Q: The target is an HPt domain-containing protein from Flavobacteriales, and the binder is a nanobody. Here are their sequences.

Target: MSYKHPIDTTFISEQIGDSPEIIVEMSVVFLEVLREYQQSIKEGINSRDFASILLHAHKIKPSLSMFGLKGILEFVIEIEKAAHLEKDIINVLEFSNKVEAELPLIYHQVEEIIDRNS

Starting binder: EVQLVESGGGLVQTGDSLRLSCAASGSLFDVLSSAWFRQAPGKQRELVARVFFLDAIYYADFAKVRFTISRDTAKQTVYLQMSSLRPEDTAVYYCAVLMLSGRYWGQGTQVTVSS

The predicted pose of the binder on its target:
Amino acid sequence: MSYKHPIDTTFISEQIGDSPEIIVEMSVVFLEVLREYQQSIKEGINSRDFASILLHAHKIKPSLSMFGLKGILEFVIEIEKAAHLEKDIINVLEFSNKVEAELPLIYHQVEEIIDRNS
Amino acid sequence: EVQLVESGGGLVQTGDSLRLSCAASGSLFDVLSSAWFRQAPGKQRELVARVFFLDAIYYADFAKVRFTISRDTAKQTVYLQMSSLRPEDTAVYYCAVLMLSGRYWGQGTQVTVSS
Repeated sequence: MSYKHPIDTTFISEQIGDSPEIIVEMSVVFLEVLREYQQSIKEGINSRDFASILLHAHKIKPSLSMFGLKGILEFVIEIEKAAHLEKDIINVLEFSNKVEAELPLIYHQVEEIIDRNS
Repeated sequence: EVQLVESGGGLVQTGDSLRLSCAASGSLFDVLSSAWFRQAPGKQRELVARVFFLDAIYYADFAKVRFTISRDTAKQTVYLQMSSLRPEDTAVYYCAVLMLSGRYWGQGTQVTVSS
């Protein structure tokens, strides 16, 4: 069965490097970036800190694009809009919950990539 | 560097429960993921479950109903609660963590489930 939001490492292979070591290094960094995003968004929502929410939603977009996670990127773009333009906590929660619901399978896919290339 | 020591294995009967523990020498808060794997005689090592930051959890299909992974960062320990054990669960169970520096493995703990 395929994943709803499959990771695609083609960009990394074509634009950065095609060695297993590069793919593993980028994947491990991606786990750390995802960890920072998850923690910072939860904290920003809890404190209603829209500037922090906007900052961390913005920061993760290059990594999501690099790993081909276009559906997740779309949710994050909606978080940015809600935090920046509307100060709309309801839409921030809606889209951040959509991202959070997918994170366990995204994490697992990253681990599979690391295992295949180790 | 992290050292991992598993405990809680043993000989049990079909239907019993066991709780495996994995004590870490470093902080589990800073690891990227923690996992339990198992290896039955004559088979390849297979994933049982992984726990990620903020308790995001993935279970292998065979483990979803009967097993629970958890982590207590205050005790620097990862657990695997196993229920309704079957002879097919007989294996060496390994704890593993992923850090920026690489993946680290424990030495394993034997679980044997008799009829």

Where do they meet?

A: On a helical face of the target, formed by stretches from Val28 to Gln38 and Glu100 to Asp115, where acidic side chains mix with nonpolar ones. All three binder CDR loops take part. Numbering is sequential along each chain, not an antibody scheme. Nothing here is measured: structures and effects on binding are all model predictions.

Q: Say we mutate the binder's tyrosine 58 to serine. Gain, loss or no real change?

A: A large predicted loss. Tyr58, in CDR2, rests against the target's Leu105 and His108. Serine is probably too short to cover them, and the model finds no convincing way to dock this design.

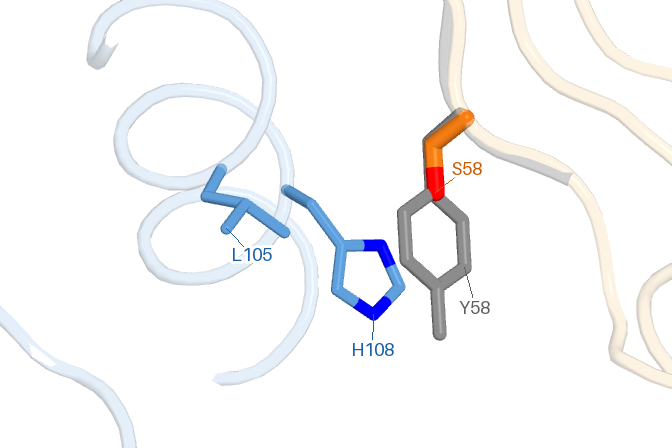
Tyrosine 58 to serine, overlaid on the earlier pose near Leu105 and His108, with the old side chain gray, the new one orange and target residues blue. These views use one predicted model apiece and draw its polar contacts as dashes; a bond that most other predictions lack is treated as absent in the text.

Q: A colleague thinks leucine 54 to aspartate binds more poorly than the current lead. Is that true?

A: No, it is predicted to bind much more strongly. This CDR2 leucine lies against the target's Gln38 and Lys42. Aspartate keeps the Gln38 contact and adds a hydrogen bond to it, which likely suits that polar spot better. Although binder Ala56 loses touch with target Tyr107, this design becomes the current lead.

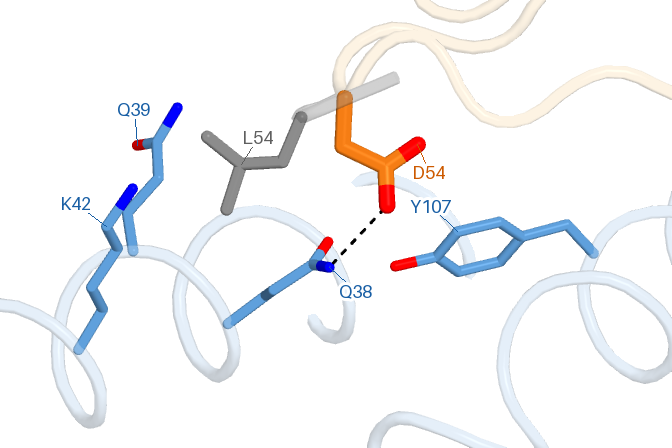
Leucine 54 to aspartate, with target Gln38, Gln39, Lys42 and Tyr107.

Q: Is aspartate 54 to proline an upgrade?

A: No, a steep predicted downgrade, with no reliable placement on the target. Proline cannot make the side-chain hydrogen bond to target Gln38, and its ring may also distort the loop.

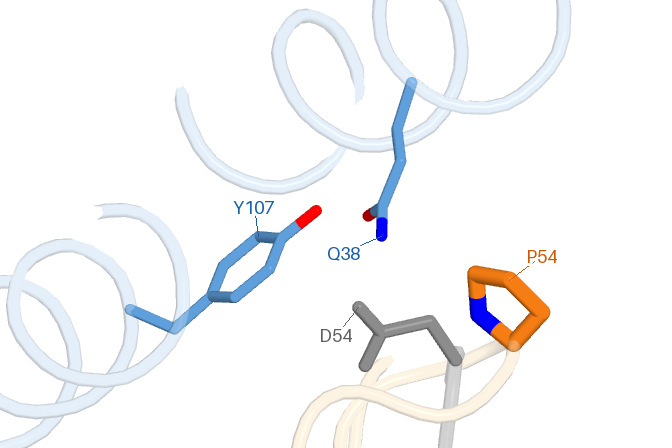
Aspartate 54 to proline, with target Gln38 and Tyr107.

Q: Gain, loss or no change from alanine 56 to lysine?

A: A predicted loss. In the current lead, this CDR2 alanine touches target Pro104. Lysine keeps that and forms a salt bridge with Glu100, while binder Phe52 reaches target His108. But in CDR1, Val31 loses its backbone hydrogen bond to target Arg35, and Leu32 leaves target Glu32. The long side chain may cost more in fit than its charge earns.

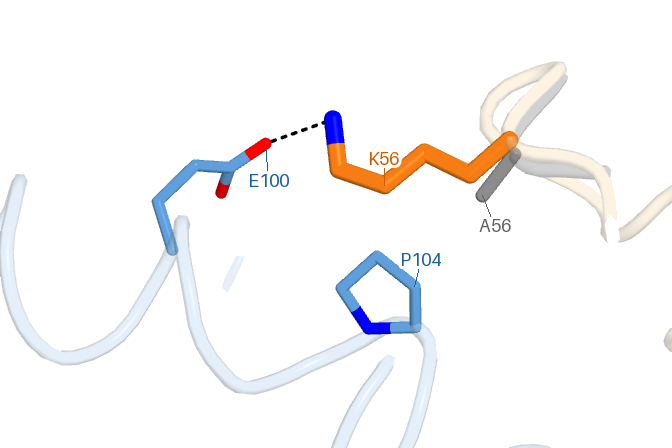
Alanine 56 to lysine, with target Glu100 and Pro104.

Q: How would binding shift with alanine 56 to serine?

A: It is predicted to strengthen greatly, making this the current lead. Serine still sits against target Pro104. As with lysine, binder Phe52 gains His108 and Val31 loses its bond to Arg35, so those changes don't explain the gain. A small polar residue may simply fit well here.

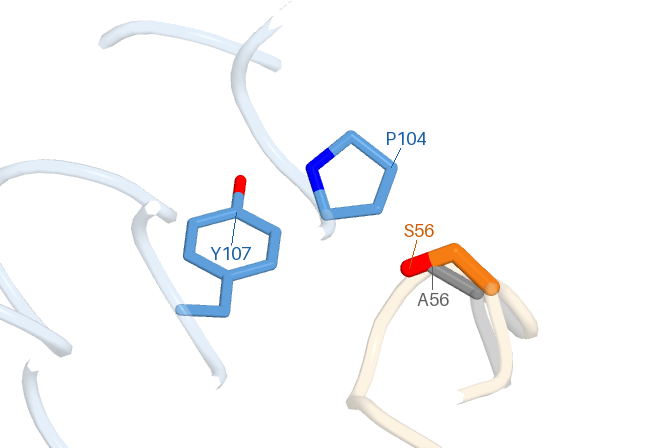
Alanine 56 to serine, with target Pro104 and Tyr107.

Q: Does leucine 32 to glycine lose or gain affinity?

A: It loses a great deal of predicted affinity, and the docking becomes uncertain. The binder's Leu32 now makes a hydrophobic contact with target Leu31. Glycine removes that side chain and may loosen CDR1 too.

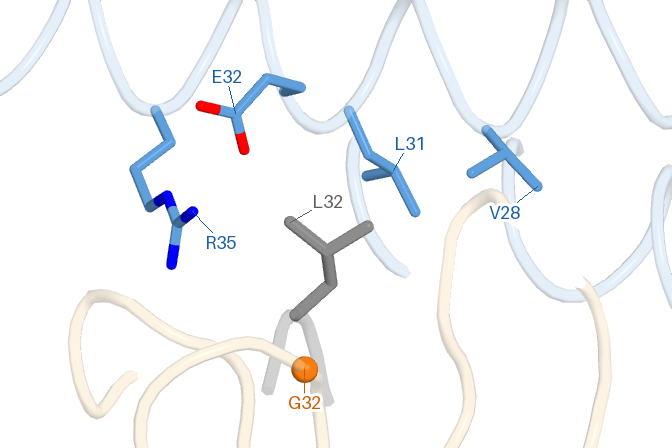
Leucine 32 to glycine, overlaid on the earlier pose near target Val28, Leu31, Glu32 and Arg35.

Q: Suppose we change leucine 98 to phenylalanine. Gain, loss or no real change?

A: A large predicted loss, without a trustworthy binding mode. Leu98, in CDR3, only grazes the target's Val28, Leu31, Glu111 and Ile114. That can look like space to fill, but a bigger, rigid ring probably doesn't fit.

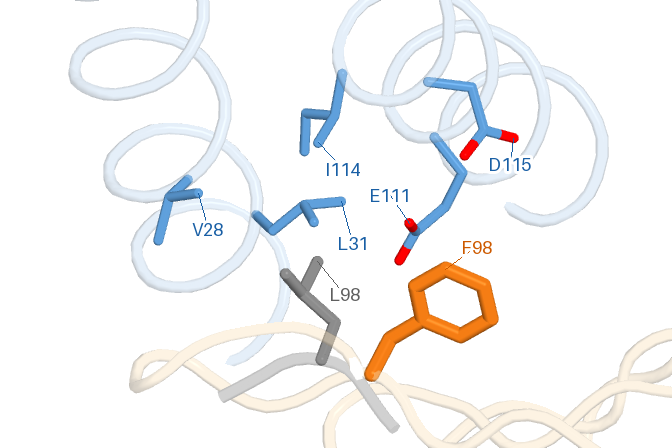
Leucine 98 to phenylalanine, with target Val28, Leu31, Glu111, Ile114 and Asp115.

Q: Is my colleague right that tyrosine 58 to proline binds more poorly than the current lead?

A: Yes, far more poorly in the prediction, which settles on no clear pose. Proline, like serine, removes the ring lying against target Leu105 and His108. The two results together suggest that this ring matters.

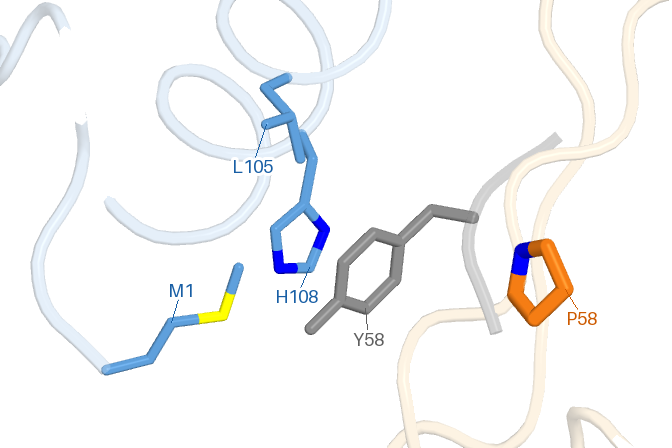
Tyrosine 58 to proline, overlaid on the earlier pose near target Met1, Leu105 and His108.

Q: Is leucine 32 to lysine an upgrade?

A: No, a predicted downgrade. Lysine trades the contact with target Leu31 for a salt bridge to Glu32, but lands near the target's positive Arg35. Binder Leu100 also loses its contact with Glu32. Alongside the glycine result, this suggests the position needs a hydrophobic side chain.

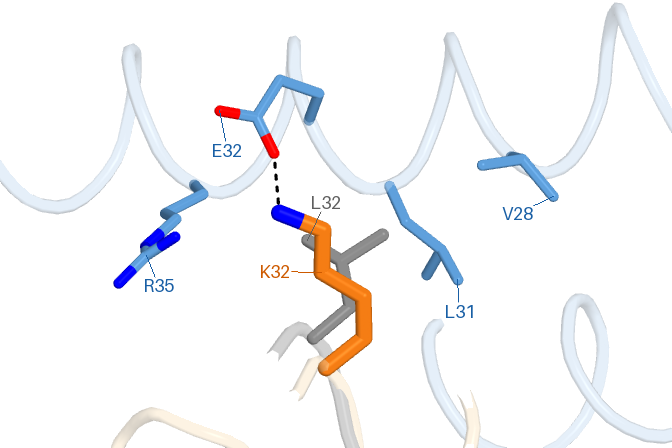
Leucine 32 to lysine, with target Val28, Leu31, Glu32 and Arg35.

Q: Gain, loss or no change from isoleucine 57 to threonine?

A: A predicted gain, and this design becomes the current lead. The CDR2 isoleucine has no lasting target contact, and threonine merely brushes Pro104. Elsewhere, binder Arg50 gains a hydrogen bond to target His108, while Phe52 loses contact with target Glu111. The benefit may be indirect, through how the loop settles.

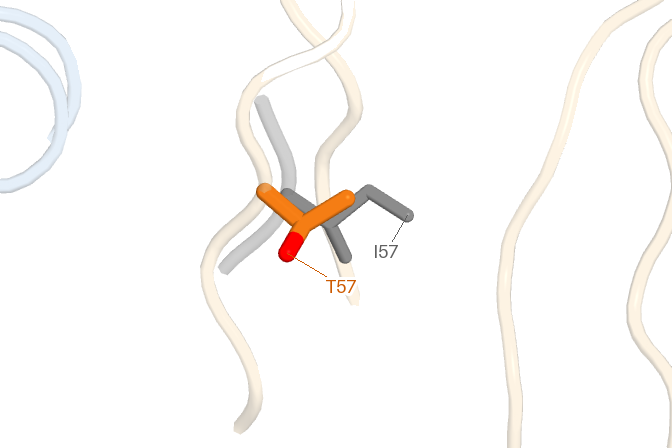
Close-up of isoleucine 57 to threonine.

Q: How would binding shift with phenylalanine 52 to leucine?

A: It is expected to weaken sharply. This CDR2 ring lies against both Tyr107 and His108 of the target, whereas leucine keeps only Tyr107. Binder Arg50 loses its bond to His108, and Tyr58 leaves target Leu105. Binder Leu98 and Leu100 pick up target Val28, but that apparently cannot replace what the broad aromatic face provides.

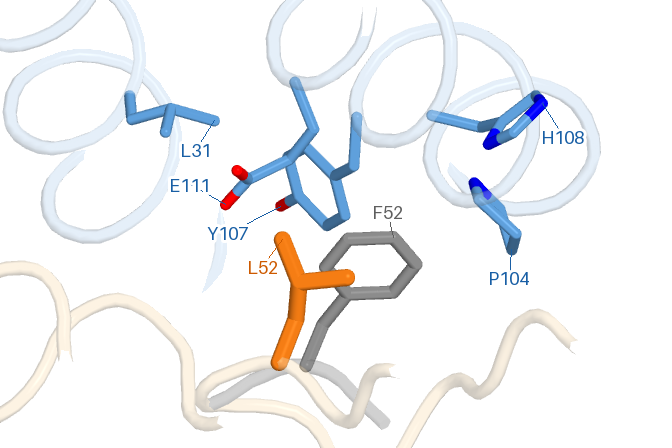
Phenylalanine 52 to leucine, with target Leu31, Pro104, Tyr107, His108 and Glu111.

Q: Does valine 31 to threonine lose or gain affinity?

A: Neither, by the prediction, so the current lead stays. The two similarly shaped residues only skim target Arg35 from CDR1, which probably leaves the added hydroxyl little to do.

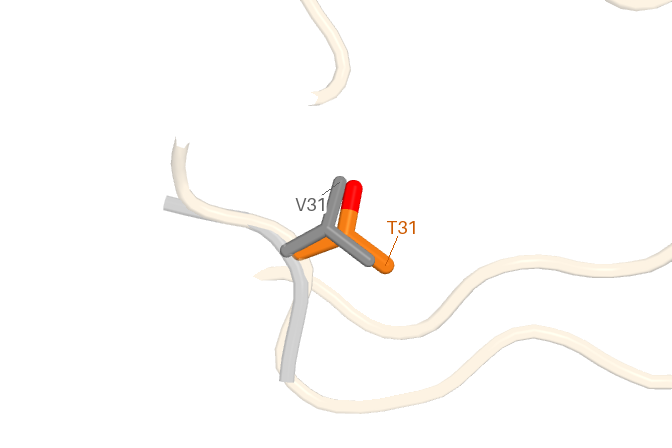
Close-up of valine 31 to threonine.

Q: Say we mutate aspartate 54 to phenylalanine. Gain, loss or no real change?

A: A large predicted loss. The ring spreads over target Arg35, Gln38 and Gln39 and removes a negative charge near Glu100, but gives up the hydrogen bond to Gln38. Binder Phe52 regains Glu111, while Leu32 and Ser56 lose the target's Leu31 and Pro104. Extra bulk seems a poor exchange for that bond.

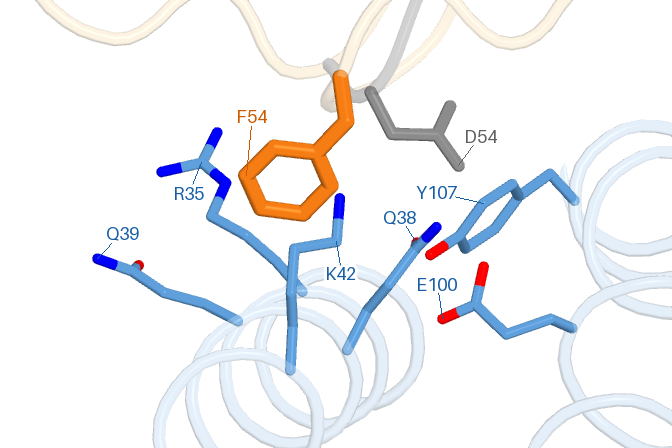
Aspartate 54 to phenylalanine, with target Arg35, Gln38, Gln39, Lys42, Glu100 and Tyr107.

Q: My colleague expects methionine 99 to lysine to bind more poorly than the current lead. Does it?

A: No, predicted binding is comparable, and the mutation isn't kept. Either residue at this CDR3 position hardly reaches target Val28, which may explain the tolerance. Binder Leu32 gains a contact with target Arg35, and Leu100 with Val28, to no clear benefit.

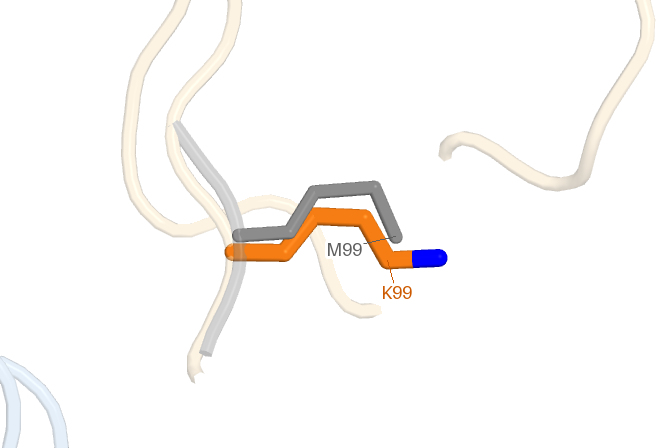
Close-up of methionine 99 to lysine.

Q: Is aspartate 54 to leucine, the starting residue, an upgrade?

A: No, a large predicted downgrade. Leucine touches target Gln38 without hydrogen bonding, and the other contacts shift as they do with phenylalanine. Every alternative tried here lacks that bond and fares much worse, suggesting it outweighs aspartate's closeness to target Glu100.

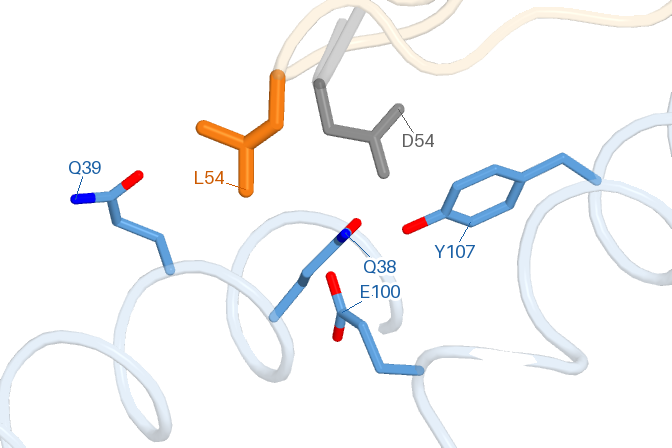
Aspartate 54 to leucine, with target Gln38, Gln39, Glu100 and Tyr107.

Q: Gain, loss or no change from phenylalanine 53 to glutamine?

A: A large predicted loss, leaving the binder's position in doubt. Phe53, in CDR2, nestles against target Arg35 and Tyr107. An aromatic ring suits both arginine's flat charged group and another ring, and flexible, polar glutamine is likely a poor substitute.

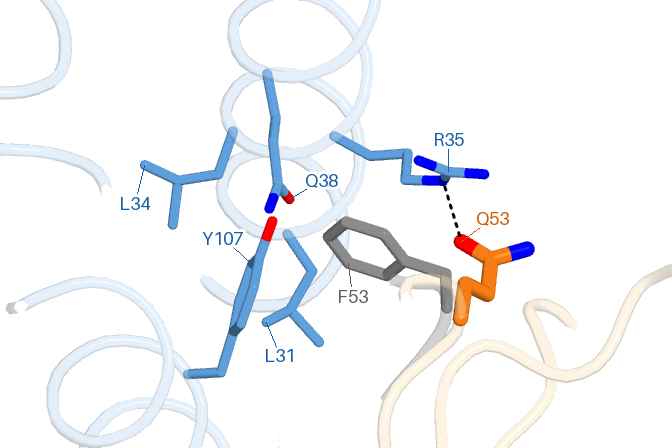
Phenylalanine 53 to glutamine, with target Leu31, Leu34, Arg35, Gln38 and Tyr107.

Q: How would binding shift with serine 33 to histidine?

A: It would likely weaken a great deal. Ser33, in CDR1, hydrogen bonds to target Glu111. Histidine holds no consistent contact and the binder moves to a different pose, perhaps because the ring is too large for serine's place.

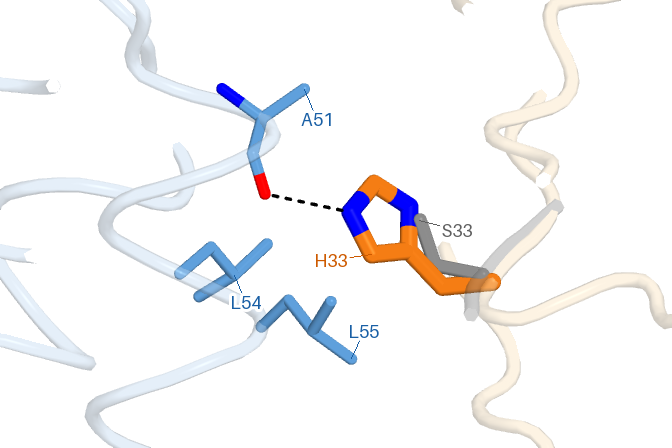
Serine 33 to histidine, with the earlier binder overlaid on the variant's pose near target Ala51, Leu54 and Leu55.

Q: Which design is best overall?

A: The one carrying leucine 54 to aspartate, alanine 56 to serine and isoleucine 57 to threonine, all in CDR2. It is predicted to bind far better than the start, with a confidently modelled interface.

Final binder: EVQLVESGGGLVQTGDSLRLSCAASGSLFDVLSSAWFRQAPGKQRELVARVFFDDSTYYADFAKVRFTISRDTAKQTVYLQMSSLRPEDTAVYYCAVLMLSGRYWGQGTQVTVSS

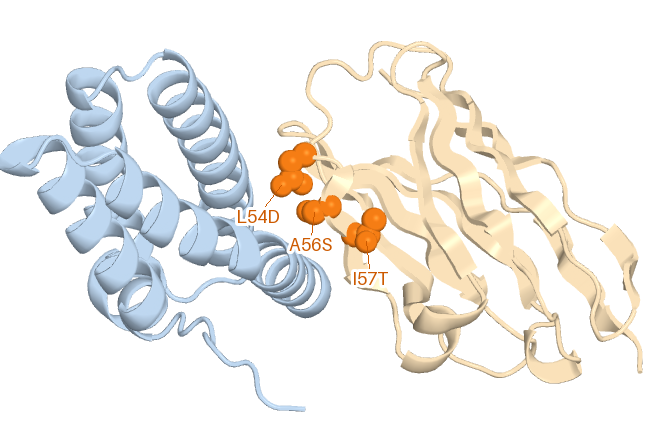
The final complex, with the target pale blue, the binder pale orange and the side chains that differ from the start as orange spheres.

Q: What does this target want from a binder?

A: The predictions favor three aromatic rings in CDR2: Phe52 against the target's Tyr107 and His108, Phe53 against Arg35 and Tyr107, and Tyr58 against Leu105 and His108. They also favor a hydrophobic binder Leu32 beside target Leu31.

Short polar side chains do well around these: binder Asp54 bonded to Gln38, Ser33 bonded to Glu111, and Ser56 and Thr57 near Pro104. Binder Arg50 and Arg103 form modelled salt bridges with the target's Glu111 and Asp115, though neither is mutated here. Binder positions 31 and 99 tolerate the one change tried at each.

The predictions argue against removing the rings, stripping the side chain from position 32, putting nonpolar residues at 54, or adding bulk at 33 or 98. They also disfavor lysine at 32 or 56, even though each makes a new salt bridge.